Interviewer: The target is a PepSY domain-containing protein from Thermaceae, possibly one domain of it: MVGLWLVAFASPLLHIEQAVKLAQNHLGQPYEPYKVEFKLDKSPPYLEVRLGGWEIWVEARTGQIFRVRPKPPPPHTREAHLPFSQALQLATASLGTVEKLELKPKPKERLLVWEAKTGRREIWIEARTGQIVLRR

The starting minibinder is: MTPAEELARAVRELRRRLAREDPRGVYEAVRDALRAAARERGEPPPESVDFDDPRVSRLMLRVLSRLDTRQRARFFRLFPEYLEREAQ

A model of the two together, with the target as the first chain:
């Protein structure tokens, strides 16, 4: 038992794509996520994955799913043309490391965006076109 | 009946309800399976299927581990539909 624990403890962080695939496999559904976020300040550290009508927590180093709960998707999740996988590629190209990617309405700006964050950096990718419309 | 046998019976009923694709029947079978899983662990049975409670989520993962991939897929599709109806 100790040996398996030690190997898992030494593992690097999962990539977002790996966590999404694990969540999809667990659900038996190829849902595109509308939110993935690293929660590295938690014990254990995990990725929060929201897809379909579910929120799934995936341990960040082991890939063990340790929480499932129903989470109704917001209505705006049906309005995005750009899928999560493409938004992630664009966000990675711009930010390098992506800690959070979430489909969000911006009502003041009258936009629907993929909001991507790492550290204090943030970009908005317009959800219909894939155009980066904000960097900060 | 032992707690392990009670859990096995509750999981068999859940499988039957999933095959019938009856969201209310699935909800009831899930509730019963969670209660059986709690008893198997020597814990008080949950009163309801409140997934905001981390203990309920943990028990559900134990129940889901006894389902095959097709049965899990049906659960994940059907169970939110029942919750949406109850919220209305």
């Amino acid at each position: 038992m100790v040996g398996l624990w030690l190997v898992a403890f030494a593992s690097p962080l999962l990539h977002i794509e790996q966590a999404v695939k694990l969540a999809q496999n667990h659900l038996g559904q190829p849902y595109e996520p509308y939110k993935v976020e690293f929660k590295l300040d938690k014990s254990p550290p995990y990725l929060e994955v929201r897809l379909g009508g579910w929120e799934i927590w995936v341990e960040a180093r082991t890939g063990q799913i340790f929480r499932v709960r129903p989470k109704p998707p917001p209505p705006h999740t049906r309005e995005a043309h750009l899928p999560f996988s493409q938004a992630l590629q664009l966000a990675t190209a711009s930010l390098g490391t992506v800690e959070k990617l979430e489909l969000k309405p911006k009502p003041k700006e009258r936009l629907l965006v993929w909001e991507a964050k790492t550290g204090r950096r943030e970009i908005w990718i317009e959800a219909r076109t894939g155009q980066i419309v904000l960097r900060r | 009946m032992t707690p392990a046998e009670e859990l096995a019976r509750a999981v068999r009923e859940l499988r039957r309800r999933l095959a019938r694709e009856d969201p209310r029947g699935v909800y009831e079978a899930v509730r019963d399976a969670l209660r059986a899983a709690a008893r198997e662990r020597g814990e008080p049975p949950p009163e309801s299927v409140d997934f905001d409670d981390p203990r309920v989520s943990r028990l559900m993962l134990r129940v889901l581990s006894r389902l095959d991939t097709r049965q899990r897929a049906r659960f994940f599709r059907l169970f939110p539909e029942y919750l949406e109806r109850e919220a209305q």

Designer: All the structures and outcomes here are computed, not measured, and each effect is judged at the predicted interface.

Interviewer: What happens when the binder's Leu83, in helix 4, changes to Val?

Designer: The modelled interaction gets much weaker than in the starting design, our reference. Leucine rests against the target's Pro70, while valine keeps no steady contact, probably because it is too short.

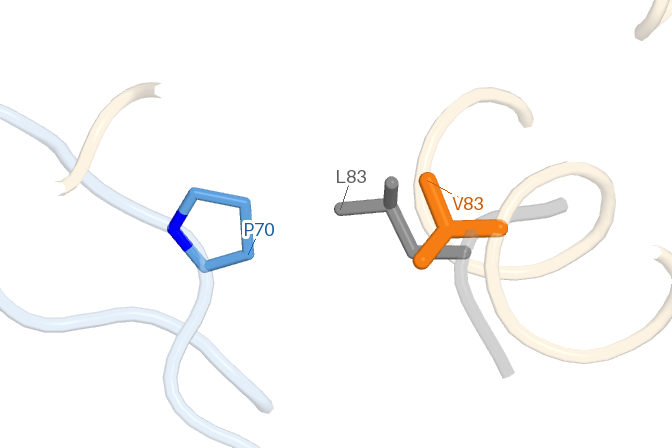
Leu83 to Val beside the target's Pro70, with the old side chain gray, the new one orange and target residues blue. Dashes in these pictures mark polar contacts in a single prediction; the text counts only contacts that most of the models share.

Interviewer: And Arg72 to Glu, in the same helix?

Designer: That greatly weakens the modelled interaction. Arginine donates a hydrogen bond to the backbone of the target's His26, which glutamate cannot do. It makes no lasting contact, and the binder sits differently.

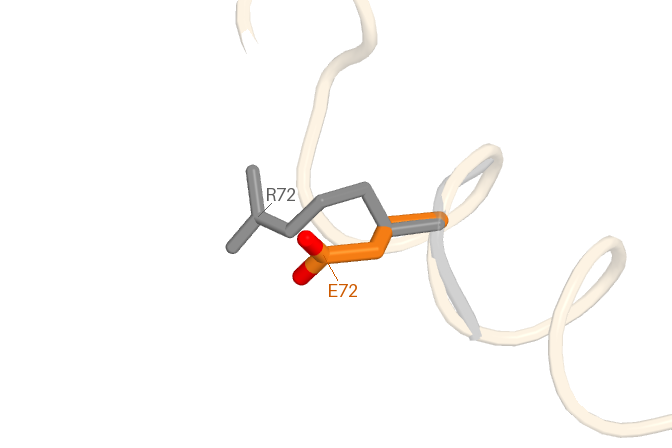
Arg72 to Glu, with the old binder laid onto the new pose and no target residue close enough to draw.

Interviewer: What about Arg77 to Tyr, also in helix 4?

Designer: The modelled interaction gets weaker. Neither residue touches the target consistently, so the contacts don't explain why.

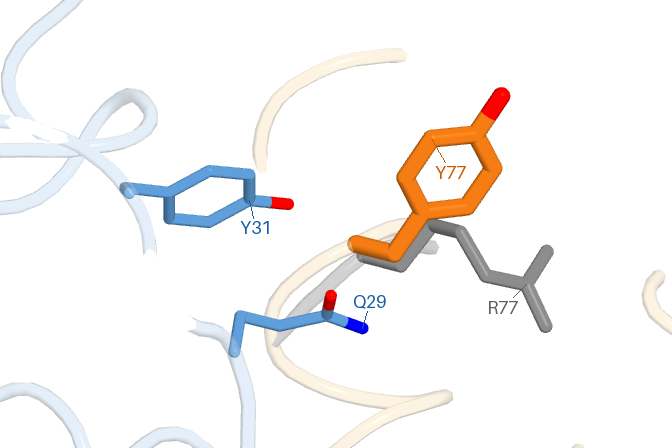
Arg77 to Tyr near the target's Gln29 and Tyr31.

Interviewer: Next door, Phe76 to His?

Designer: This mutant's modelled interaction is far weaker. Phenylalanine nestles against the target's His26, Leu27 and Trp54, and its backbone hydrogen-bonds to Trp54. With histidine, the binder cannot be placed reliably. A smaller, more polar ring probably suits this largely hydrophobic patch poorly.

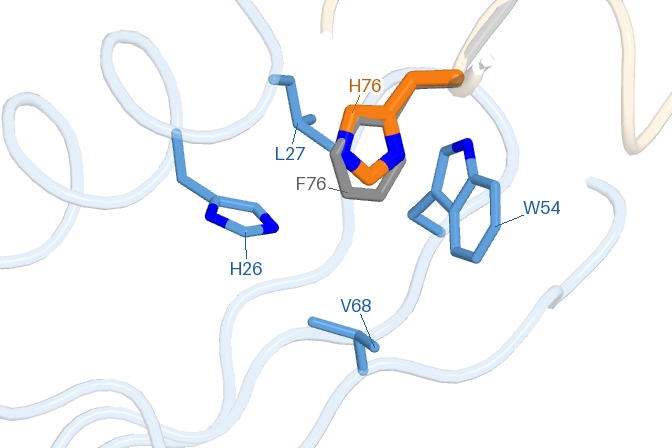
Phe76 to His with the target's His26, Leu27, Trp54 and Val68.

Interviewer: How does Phe75 to Met compare?

Designer: The modelled interaction is about the same, so the reference stays. Both side chains lean on the target's Trp54 from helix 4, and the mutant adds contact between the binder's Met60 and the target's Val68. A ring seems optional here.

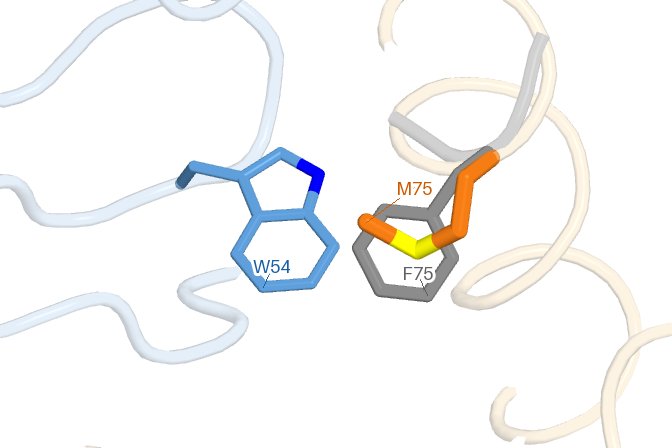
Phe75 to Met beside the target's Trp54.

Interviewer: What does Leu83 to Glu do?

Designer: It makes the modelled interaction much weaker, and the placement becomes uncertain. A charged group is probably a poor substitute for leucine against the nonpolar ring of the target's Pro70.

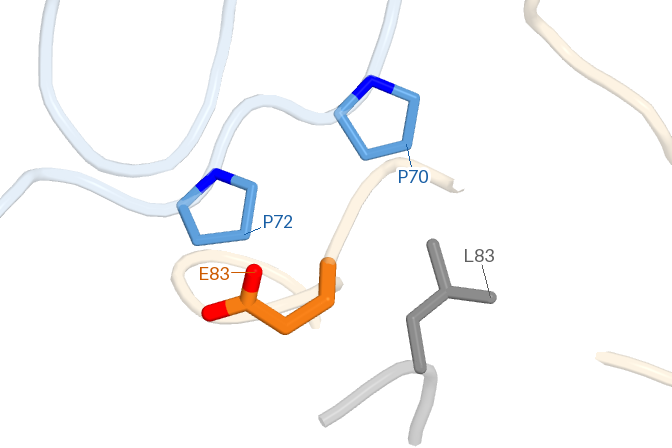
Leu83 to Glu, laid onto the reference pose, with the target's Pro70 and Pro72.

Interviewer: In helix 3, what about Ser57 to Val?

Designer: The modelled interaction weakens sharply. Serine hydrogen-bonds to the backbone of the target's Val68, a bond valine's side chain cannot make. The binder shifts, and valine meets the target's Leu27 instead.

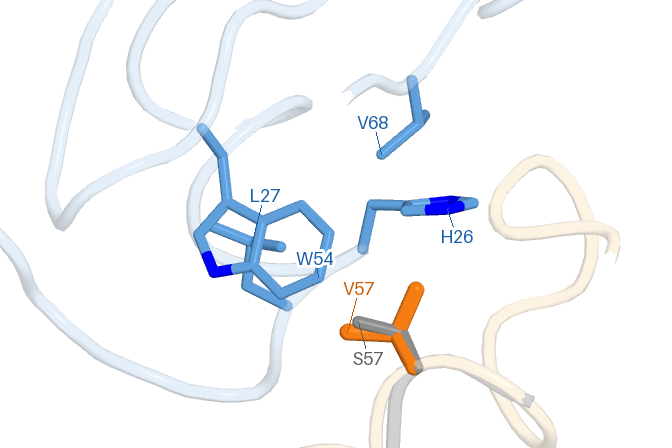
Ser57 to Val, with the old binder laid onto the new pose, near the target's His26, Leu27, Trp54 and Val68.

Interviewer: One turn along, Leu61 to Lys?

Designer: The result is a far weaker modelled interaction. Leucine lies against the target's Ile65, Phe66 and Val68, whereas lysine yields no dependable pose. Putting a charge among those hydrophobic residues is probably costly.

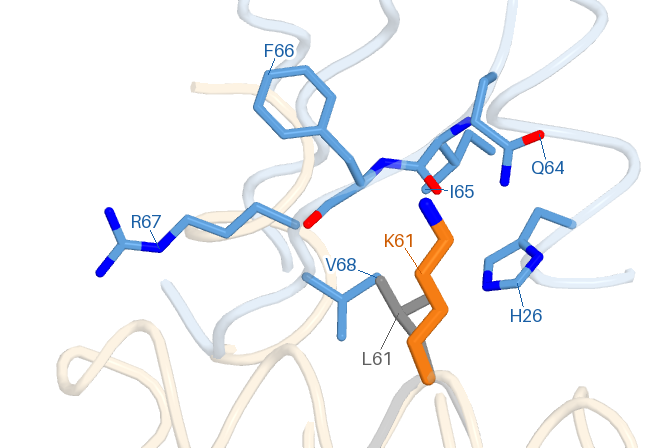
Leu61 to Lys, laid onto the reference pose, near the target's Ile65, Phe66 and Val68.

Interviewer: And Ser57 to Asn?

Designer: The modelled interaction gets stronger, and this mutant becomes the reference. Asparagine keeps the hydrogen bond to the target's Val68 backbone and also touches its Arg67. That arginine gains a salt bridge with the binder's Asp52 but loses a hydrogen bond with the backbone of the binder's Phe51. A longer polar side chain seems to add contact while preserving serine's bond.

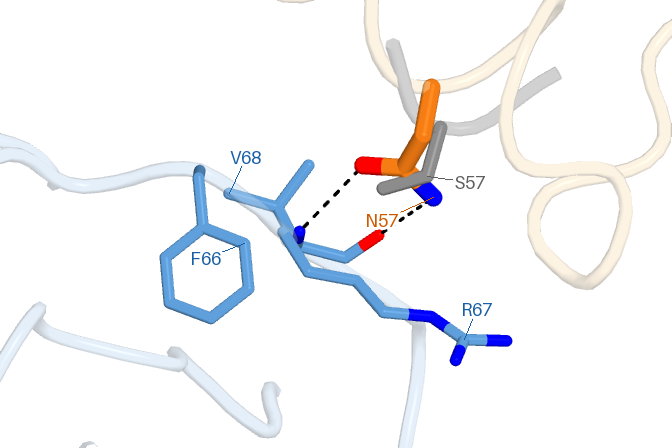
Ser57 to Asn with the target's Phe66, Arg67 and Val68.

Interviewer: With Asn57 in place, what about the binder's Thr69 to Asn, in helix 4?

Designer: Here the modelled interaction becomes much weaker. Threonine sits against Gly28 in a target loop, and asparagine loses that contact. Threonine's branched shape may fit the glycine more closely.

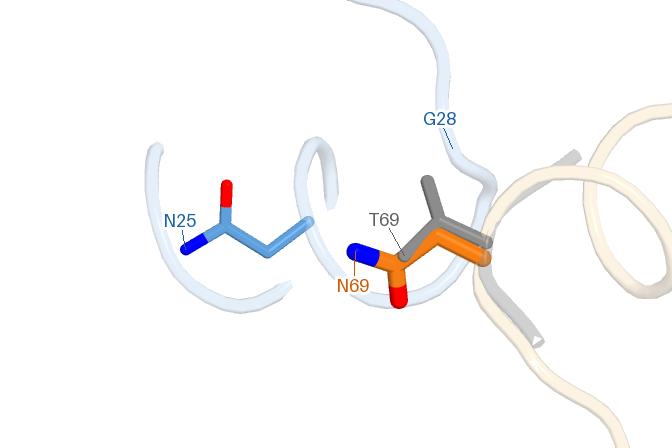
Thr69 to Asn near the target's Asn25 and Gly28.

Interviewer: Further along that helix, Pro80 to Leu?

Designer: That strengthens the modelled interaction, so Leu80 joins Asn57 in the reference. Proline touches only the target's Trp54, while leucine reaches Gly53 and Pro70 too. It probably covers more nonpolar surface, and leucine generally suits a helix better.

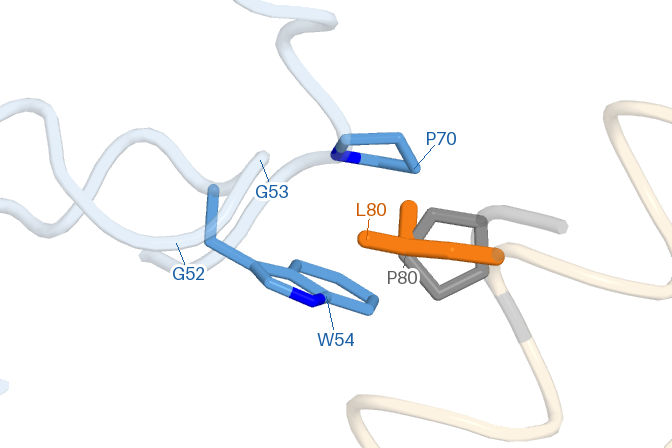
Pro80 to Leu with the target's Gly53, Trp54 and Pro70.

Interviewer: What comes of the binder's Arg72 to Ser?

Designer: A much weaker modelled interaction. In this reference, arginine hydrogen-bonds to the backbone of the target's Asn25 and His26, but serine only grazes His26 and Leu27. Together with the glutamate mutant, this suggests a need for a long hydrogen-bond donor.

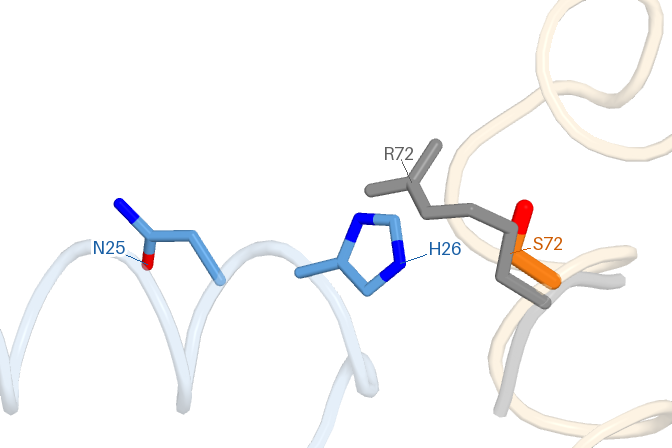
Arg72 to Ser near the target's Asn25 and His26.

Interviewer: In the binder's loop, Asp52 to Glu?

Designer: The modelled interaction is essentially unchanged, and Asp52 stays. Both acids form salt bridges with the target's Arg67 and Arg69, whose flexible side chains can probably accommodate either length.

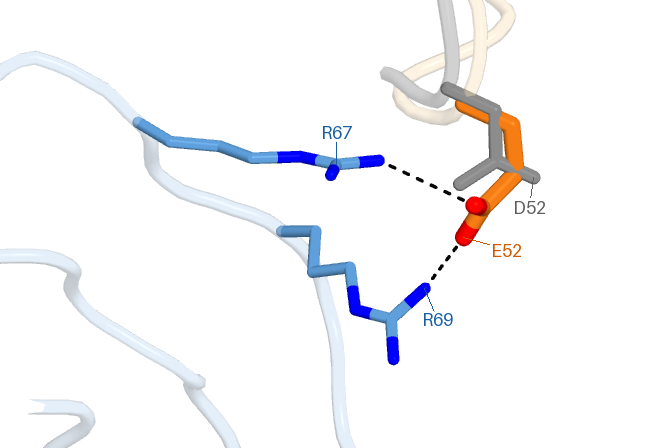
Asp52 to Glu with the target's Arg67 and Arg69.

Interviewer: And its neighbour, Phe51 to Tyr?

Designer: The modelled interaction weakens. Either ring contacts the target's Trp54, Val68, Arg69 and Pro70, but the surroundings change. The binder's Phe76 gains contact with Val68 while Leu61 loses it. Trp54 loses both its hydrogen bond with Phe76 and its contact with the binder's Phe79. The added hydroxyl may disturb a snug cluster.

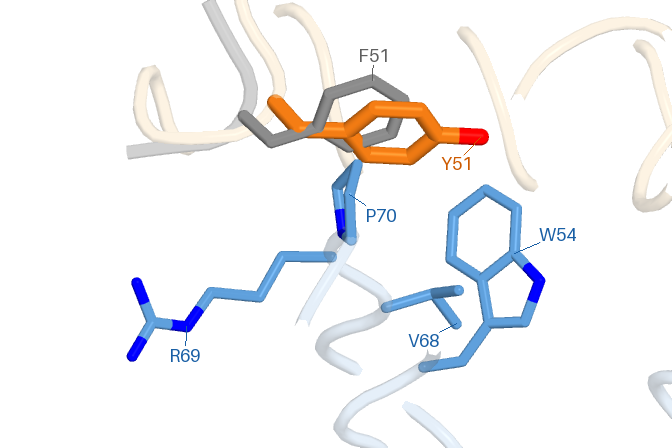
Phe51 to Tyr with the target's Trp54, Val68, Arg69 and Pro70.

Interviewer: What about Phe75 to Tyr?

Designer: The modelled interaction holds about level, so Phe75 remains. Tyrosine still meets the target's Trp54. The binder's Phe76 picks up the target's Val68, while Leu61 lets go of it and Phe51 loses both Val68 and Trp54. The contacts don't show why those losses cost so little.

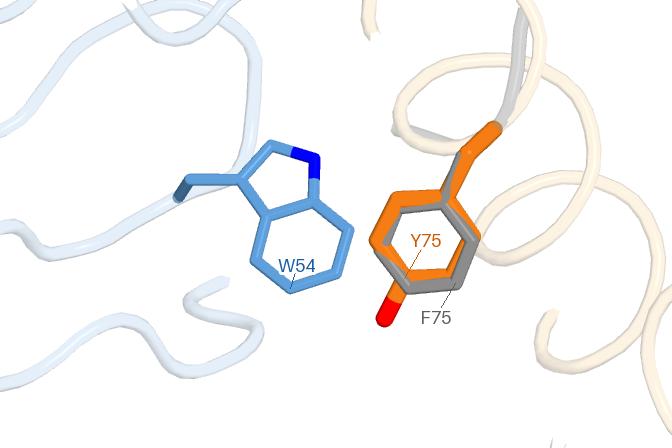
Phe75 to Tyr beside the target's Trp54.

Interviewer: And Phe76 to Tyr?

Designer: This change makes the modelled interaction stronger, and it is carried forward with Asn57 and Leu80. Tyrosine keeps the contacts with the target's His26, Leu27 and Trp54, including the backbone hydrogen bond, and adds a hydrogen bond to His26. Unlike histidine, it retains the six-membered ring, and its hydroxyl appears to find a partner.

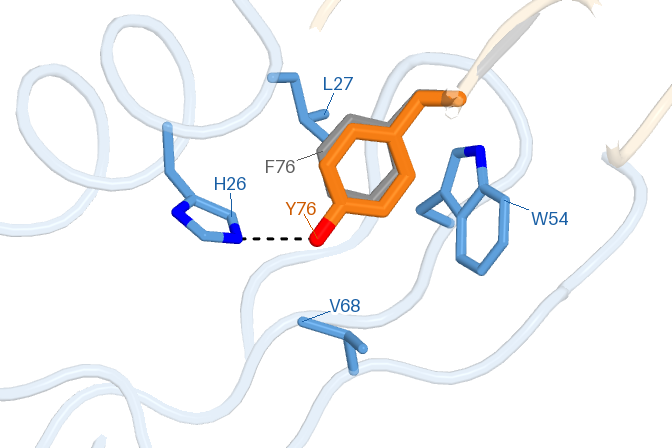
Phe76 to Tyr with the target's His26, Leu27, Trp54 and Val68.

Interviewer: What does Ser48 to Gly do, in the binder's loop?

Designer: It leaves the modelled interaction much as it is, and the reference keeps serine. Neither residue makes steady contact with the target.

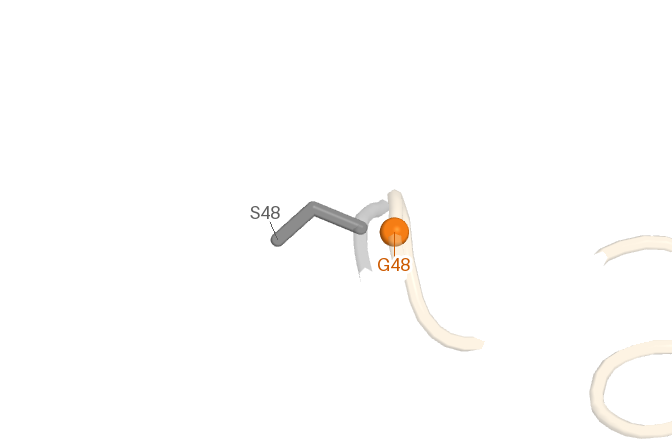
Ser48 to Gly, with no target residue close enough to draw.

Interviewer: And Leu80 to Tyr?

Designer: The modelled interaction gets weaker, so Leu80 stays. Tyrosine keeps leucine's contacts with the target's Gly53, Trp54 and Pro70, and even adds its Pro72. Those contacts don't explain the decline, though the bulkier, partly polar ring may fit less comfortably.

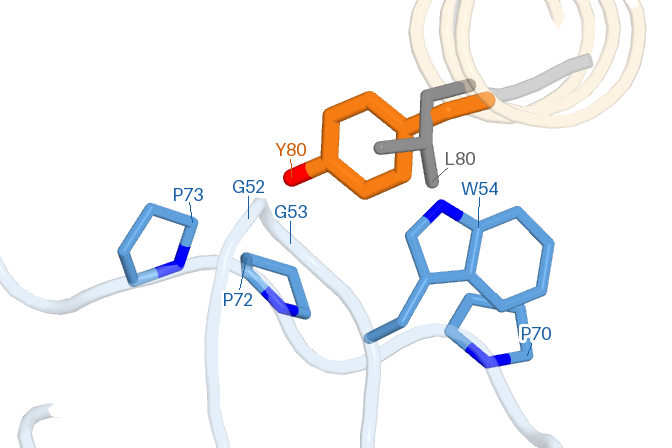
Leu80 to Tyr with the target's Gly53, Trp54, Pro70 and Pro72.

Interviewer: Which design comes out best overall?

Designer: The one combining Ser57 to Asn, Pro80 to Leu and Phe76 to Tyr. Its modelled interaction is much stronger than the starting design's, and its interface is confidently predicted. Its sequence is: MTPAEELARAVRELRRRLAREDPRGVYEAVRDALRAAARERGEPPPESVDFDDPRVNRLMLRVLSRLDTRQRARFYRLFLEYLEREAQ

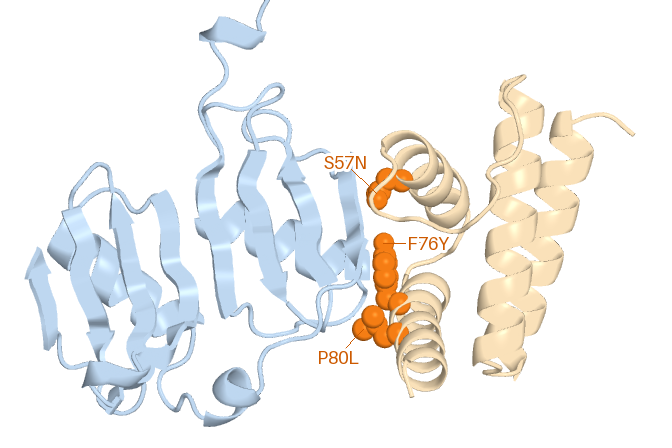
The final complex, with the target pale blue, the binder pale orange and the changed side chains as orange spheres.

Interviewer: What does this target want from a binder?

Designer: The predictions favor hydrophobic cover for the target's Trp54, Val68 and Pro70. On the binder, that means phenylalanine at 51 and leucine at 61, 80 and 83, with Phe79, which is untested, also against Trp54. Position 76 does best with tyrosine, which combines packing with a hydrogen bond to the target's His26, while 75 accepts phenylalanine, methionine or tyrosine.

Around that core, they favor the binder's Asn57 and Arg72 for hydrogen bonds to the target's backbone, and Thr69 over asparagine beside the target's Gly28. Either acid serves at binder position 52, facing the target's arginines.

They disfavor charges at binder positions 61 and 83, valine at 57 or 83, glutamate or serine at 72, histidine at 76, and tyrosine at 51, 77 or 80. Extra contact seems to help only when the side chain also suits the space and the partners available.